The target was the HTH merR-type domain-containing protein from Alphaproteobacteria.

Target sequence: MSHKHPSISAADSRTYTISELAREFGVTPRALRFYEDKDMLHPARDGMMRVYSNRDRARLTIIVRLKRLGLPLADIREILDLYALNDGKRAQTRMMLEKFRKQVKELEIQREDIDTALGELRKGIVWLEGLVDQVGPTEEGKRQAAAYEAVARRQLDEV

Starting minibinder sequence: MDEVVREVARQTGLTERQVRRFLRKQPERLNRPGREALIKYLVRYLKRHREDMELEDAEEDDD

A model of the two together, with the target as the first chain:
Amino acid sequence: MSHKHPSISAADSRTYTISELAREFGVTPRALRFYEDKDMLHPARDGMMRVYSNRDRARLTIIVRLKRLGLPLADIREILDLYALNDGKRAQTRMMLEKFRKQVKELEIQREDIDTALGELRKGIVWLEGLVDQVGPTEEGKRQAAAYEAVARRQLDEV
Amino acid sequence: MDEVVREVARQTGLTERQVRRFLRKQPERLNRPGREALIKYLVRYLKRHREDMELEDAEEDDD
């Protein structure tokens, strides 16, 4: 009998070490212990060793995905608790919807700020390209360069 | 920037190290007009993400 051919469905009994999960998801072992401390993961123990289940792996998938979307860890924990119950309670589903709506609004604010900065840079690039294409200074080019420098200097002072 | 970091830390209860660490991880400067708008945004965001700051502390201490 080879250890390579278990008699039971391996998918239902698969386990992972802390090192294996950390490597697979690109997180530190310390992060995995932190998630356990916050009740977001529930590994079993084999002596001193943590043994993570497929359920723990599924929870970590959710944690990593939602963290990448920018949700706070506290909110992710509440979402995981809703998934664990899987009872379909309307109040818990409504809470998750509200958290997602709040995060979408935060990301939209960030996008608007990025779009504004890109617009300013694009205007500056067009103007600077015009100055680079000139041979020798012109009076209009000098005025435009001075105006741009004043705006840039003001923006640096404000930050 | 030090004044922004100090004020954000004061309003959130986070350390200046935690605030600086967050700002270093931003892919670009948070683009708010003026110092007051930046402080207001950072305070709102970091209050929501307190446990994320705790995780970062834990990861630094585990070296």

Nothing was measured in a laboratory: every structure and outcome here was a computed prediction.

## Design 1: Ala58Asp

With Ala58Asp in the binder's third helix, interaction with the target was predicted to be essentially unaffected. Alanine had rested against target Arg30, and aspartate did the same without forming a salt bridge, so its charge apparently added little. The starting design remained the current lead.

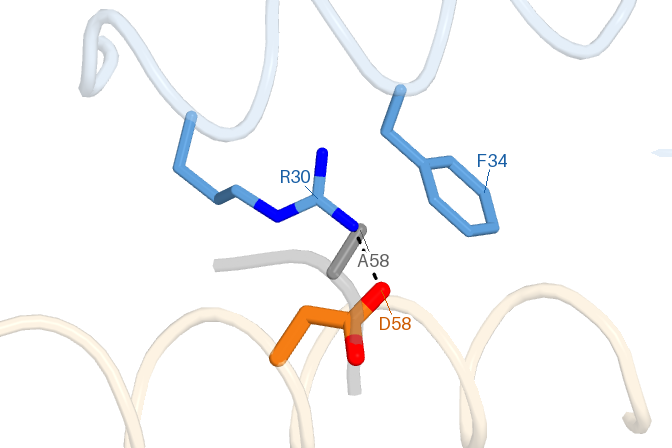
Ala58Asp beside target Arg30 and Phe34, with the old side chain gray, the new one orange and target residues blue. Here and below, any dashes link polar atoms that lie close in one sampled model; the text goes by what most predictions agree on, which may be fewer bonds.

## Design 2: Leu55Met

Introducing Leu55Met decreased the binder's predicted affinity. Leu55, on helix 3, had nestled among target Ala31, Phe34, Tyr35 and Leu73, whereas the variant could not be placed reliably on the target. Methionine is also hydrophobic, but its slender, flexible chain may have filled this patch less well. Leucine stayed.

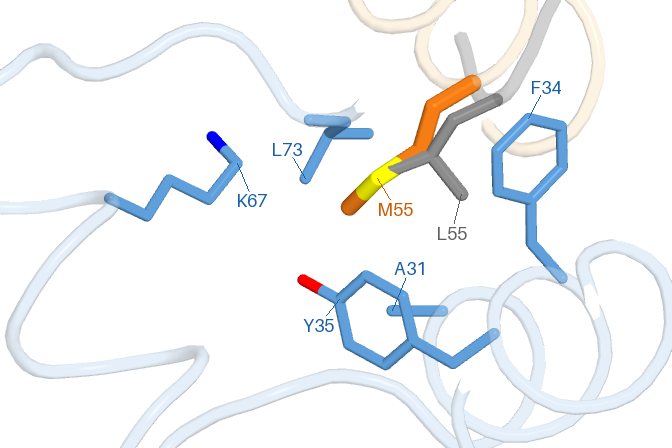
Leu55Met with target Ala31, Phe34, Tyr35, Lys67 and Leu73.

## Design 3: Arg44Lys + Asp52Lys

The Arg44Lys + Asp52Lys variant was predicted to associate about as readily as the current lead. On helix 3, Arg44 had formed a salt bridge with target Glu106, while Asp52 had paired with target Lys67 and hydrogen-bonded to the backbone of Leu73. Lys44 found no lasting partner, and Lys52 only grazed Leu73. New contacts from binder Glu51 to target Leu73 and the Ala74 backbone may have compensated. Neither replacement was kept.

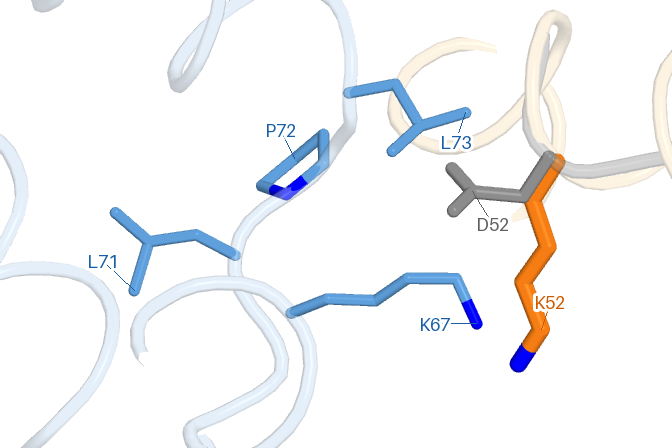
Asp52Lys with target Lys67, Leu71, Pro72 and Leu73.

## Design 4: Glu51His + Asp52Asn

Modeling suggested that Glu51His + Asp52Asn loosened binding relative to the current lead. Binder Glu51 had formed salt bridges with target Lys38 and Arg77, next to the one between Asp52 and target Lys67. The variant had no dependable bound arrangement. Removing neighboring negative charges from a helix facing basic residues was a plausible cause, though the two effects could not be separated. Both were discarded.

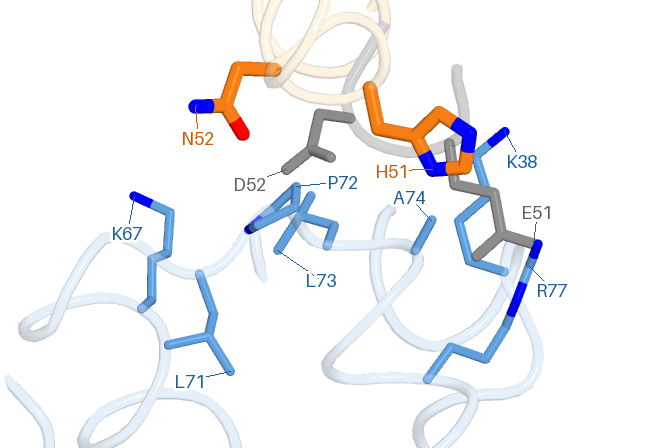
Glu51His + Asp52Asn with target Lys38, Lys67, Leu71, Pro72, Leu73, Ala74 and Arg77.

## Design 5: Arg44Leu + Glu51His

With Arg44Leu + Glu51His, interaction was predicted to be disfavored, and the binder's placement became uncertain. Leucine could not reproduce the salt bridge to target Glu106, nor histidine those to Lys38 and Arg77. Both designs containing His51 had now fared worse, hinting that the glutamate mattered, although it was never replaced alone. The lead stood.

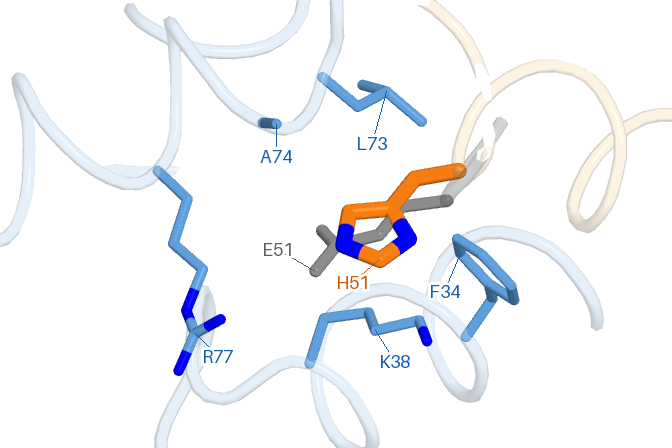
Glu51His with target Phe34, Lys38, Leu73, Ala74 and Arg77.

## Design 6: Arg35Ile

Introducing Arg35Ile lowered predicted affinity. Binder Arg35, in helix 3, had made no persistent contact with the target, yet the variant yielded no trustworthy complex. The contacts did not explain this result, and arginine was retained.

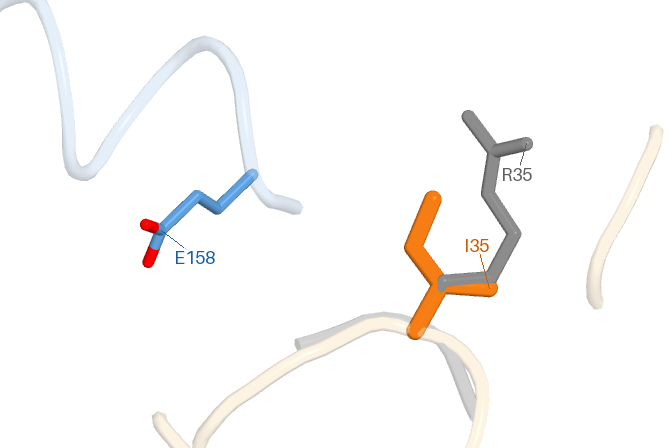
Arg35Ile near target Glu158, with the variant laid onto the earlier design's pose.

## Design 7: Leu30Ala + Glu59Leu

The Leu30Ala + Glu59Leu variant was predicted to associate more readily than the current lead. Binder position 30, in a loop, had no stable target contact with either side chain. On helix 3, Glu59 had hydrogen-bonded to target Thr28 and leaned on Arg30. Leucine gave up that bond but touched both Arg30 and Ala31 of the target, plausibly extending the nonpolar contact around binder Leu55.

Binder Glu28 also gained contacts with target Gln110, Asp113 and Ile114, so the loop may have contributed. Neither replacement could be credited alone, and both entered the new lead.

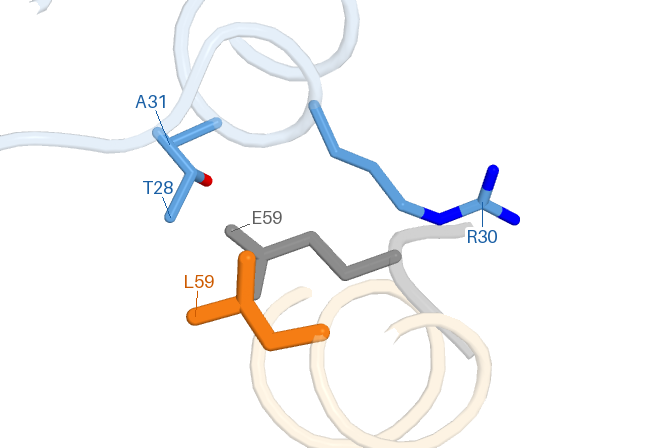
Glu59Leu with target Thr28, Arg30 and Ala31.

## Design 8: Asn31Phe

The modeled complex suggested that Asn31Phe weakened binding. In the binder's loop, Asn31 had only brushed target Asp113 and Ala117. Phenylalanine settled against Ala117, but binder Glu28 lost its contacts with target Gln110 and Asp113, and binder Arg29 its salt bridge with Glu106. The rigid ring may have been too bulky to fit without shifting the loop. It was not adopted.

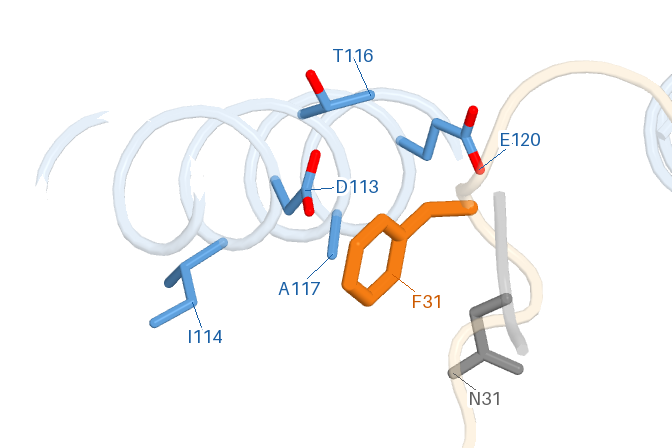
Asn31Phe with target Asp113, Ile114, Thr116, Ala117 and Glu120, with the old binder laid onto the new pose.

## Design 9: Arg29Phe

With Arg29Phe, interaction was predicted to be favored. This loop arginine had formed a salt bridge with target Glu106 and a hydrogen bond with Gln110. Phenylalanine simply lay against Gln110, while binder His49 gained a hydrogen bond to the backbone of target Gly70. Exposed polar contacts compete with water, so covering the glutamine with a flat ring may have been worth more. This design became the current lead.

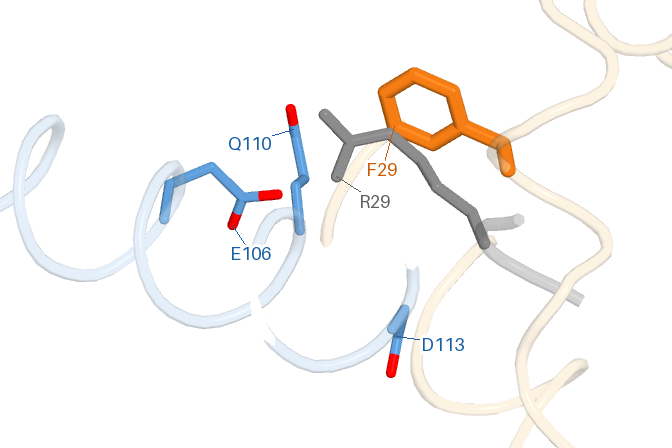
Arg29Phe with target Glu106, Gln110 and Asp113.

## Design 10: Leu55Phe

Introducing Leu55Phe left predicted affinity about the same. Phenylalanine kept leucine's contacts with target Ala31, Phe34, Tyr35 and Leu73 and also reached Lys67. Together with the methionine result, this suggested that the patch accepted a branched or aromatic hydrophobe better than a flexible one, without rewarding extra size. The lead kept Leu55.

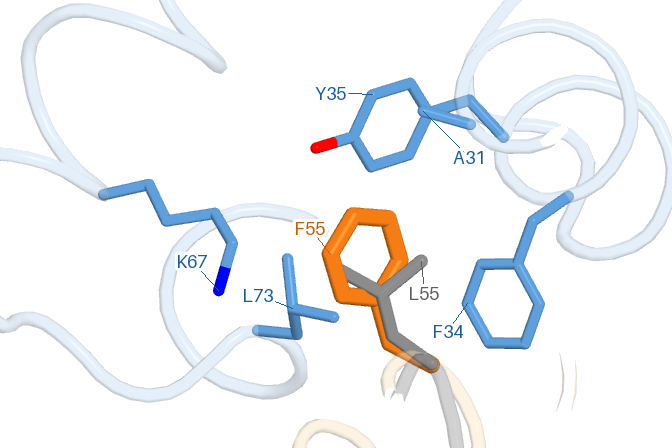
Leu55Phe with target Ala31, Phe34, Tyr35, Lys67 and Leu73.

## Design 11: Tyr41Ala + Arg48Gln

The Tyr41Ala + Arg48Gln variant was predicted to associate less readily than the current lead. On helix 3, Tyr41 had hydrogen-bonded to target Glu106 and touched Ile109, and alanine reached neither. Arg48 had lain along target Pro72 and Lys102 and formed a salt bridge with Asp75, whereas glutamine made only glancing contacts. Removing a like charge near Lys102 apparently did not offset these losses, though either replacement could have dominated. Both were dropped.

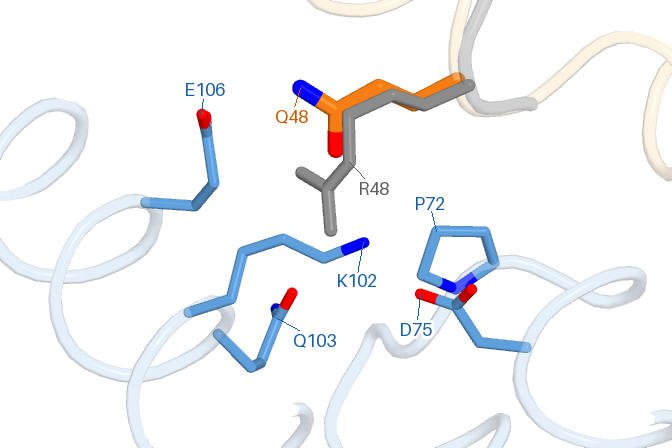
Arg48Gln with target Pro72, Asp75, Lys102, Gln103 and Glu106.

## Design 12: Asp52Met + Ala58Gln

Modeling suggested that Asp52Met + Ala58Gln greatly loosened binding, leaving no well-defined complex. In the lead, Asp52 had engaged target Lys67 and Leu73, and the backbone of Ala58 had hydrogen-bonded to target Arg30. Methionine could not replace the aspartate's polar bonds. However, Lys52 had been tolerated alongside Lys44, and Asp58 on its own, so simple charge loss or added size was an incomplete explanation. Neither replacement was carried forward.

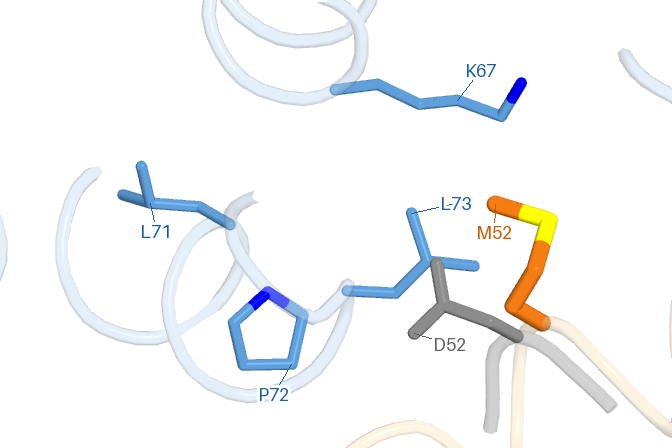
Asp52Met with target Lys67, Leu71, Pro72 and Leu73.

## Design 13: Tyr45Lys

With Tyr45Lys, interaction was predicted to be strongly disfavored. The helix 3 tyrosine had pressed against target Glu106, and lysine formed a salt bridge with it instead. Meanwhile, binder Tyr41 lost its hold on Glu106, and binder Phe29 left target Gln110. The ring had probably supported these neighboring aromatic contacts in a way that an ion pair could not. Tyrosine stayed.

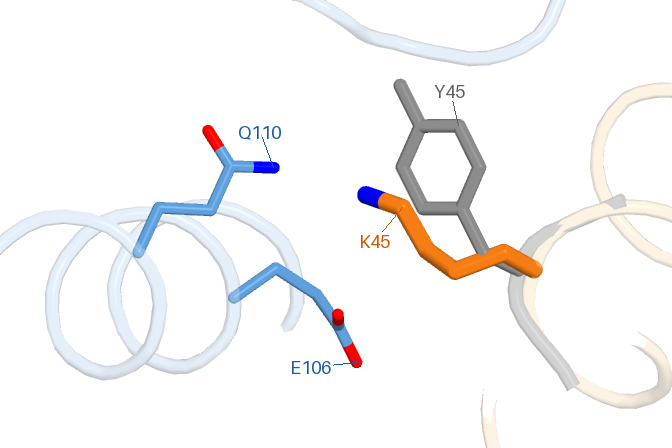
Tyr45Lys with target Glu106 and Gln110.

## Design 14: Met53Gln

Introducing Met53Gln made no appreciable difference to predicted affinity. Neither side chain at this helix 3 position engaged the target consistently, which probably explained the tolerance. The backbone hydrogen bond from binder Ala58 to target Arg30 disappeared at no evident cost. The lead was unchanged.

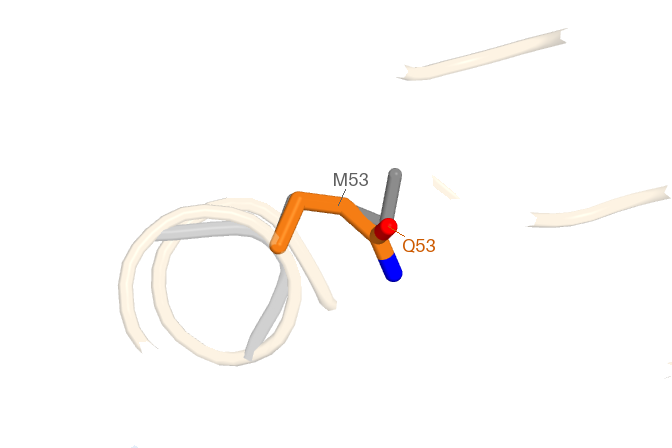
Met53Gln, with no target residue close enough to be drawn.

## Design 15: Asn31Leu

The Asn31Leu variant was predicted to associate more readily than the current lead. Where asparagine had skimmed the surface, leucine fitted against target Asp113, Ile114 and Ala117, and neighboring binder Arg32 made additional contact with Asp113. Smaller and more adaptable than phenylalanine, leucine seemed to cover this partly nonpolar site without disturbing the loop. It joined the lead.

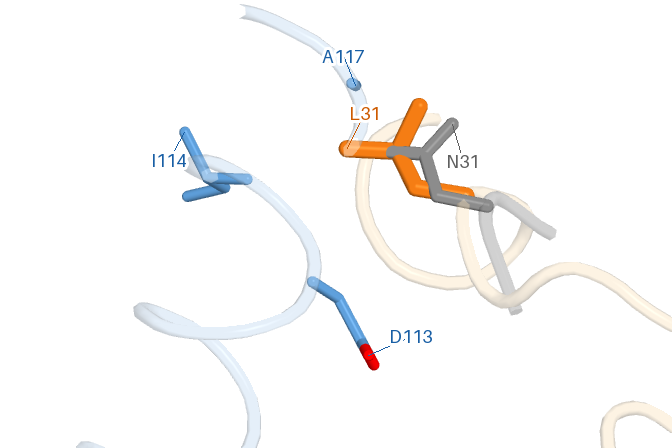
Asn31Leu with target Asp113, Ile114 and Ala117.

## Design 16: Leu31Arg

The modeled complex suggested that Leu31Arg loosened binding. Arginine gave up leucine's contacts with target Asp113 and Ile114 and only just reached Ala117. It formed no salt bridge despite the nearby aspartate, reinforcing the inference that this site preferred a compact hydrophobe. Leucine was retained.

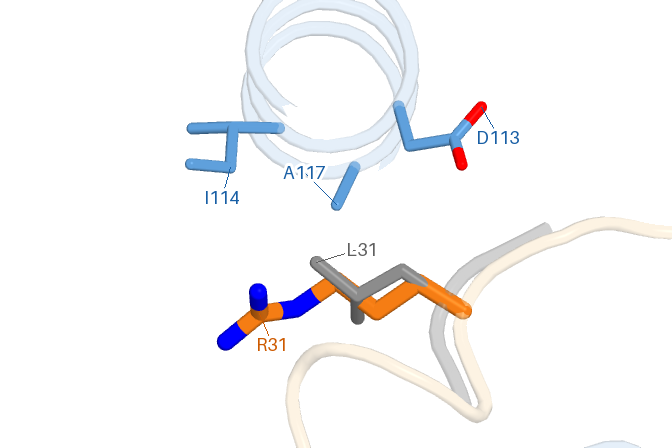
Leu31Arg with target Asp113, Ile114 and Ala117.

## The resulting binder

Design 15 was the best overall. It carried Arg29Phe + Leu30Ala + Asn31Leu + Glu59Leu and was predicted to bind far better than the starting design, with a confidently modeled interface.

Final sequence: MDEVVREVARQTGLTERQVRRFLRKQPEFALRPGREALIKYLVRYLKRHREDMELEDALEDDD

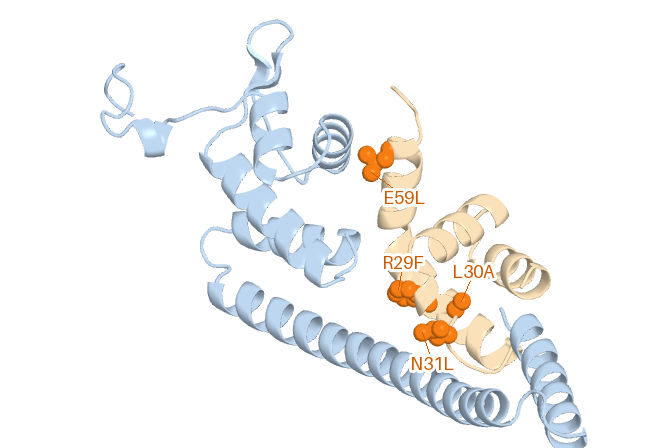
The whole final complex, with the target pale blue, the binder pale orange and side chains that differ from the start as orange spheres.

The predictions favored a binder whose third helix carried most of the interface. Position 55 suited leucine or phenylalanine against target Ala31, Phe34, Tyr35 and Leu73. Leu59, introduced together with Ala30, extended this contact to target Arg30. Nearby, acidic binder residues met basic target residues: Glu51 with Arg77, Asp52 with Lys67 and Glu54 with Lys38. Earlier in the helix, binder Arg48 paired with target Asp75, while Tyr41, Arg44 and Tyr45 gathered around target Glu106. The support for these helix residues came mainly from contacts and paired replacements, with Tyr45 and Leu55 tested alone.

In the binder's loop, the predictions favored an aromatic ring at position 29 against target Gln110 and leucine at 31 against target Asp113, Ile114 and Ala117, beside the salt bridge from binder Arg32 to Asp113.

They disfavored methionine at 55, phenylalanine or arginine at 31, isoleucine at 35 and especially lysine at 45. The pairs Glu51His + Asp52Asn, Arg44Leu + Glu51His, Tyr41Ala + Arg48Gln and, most strongly, Asp52Met + Ala58Gln were also predicted to weaken binding. At positions 29, 31 and 45, a well-fitting hydrophobic or aromatic side chain was favored over a positive charge, even with an acidic target residue nearby.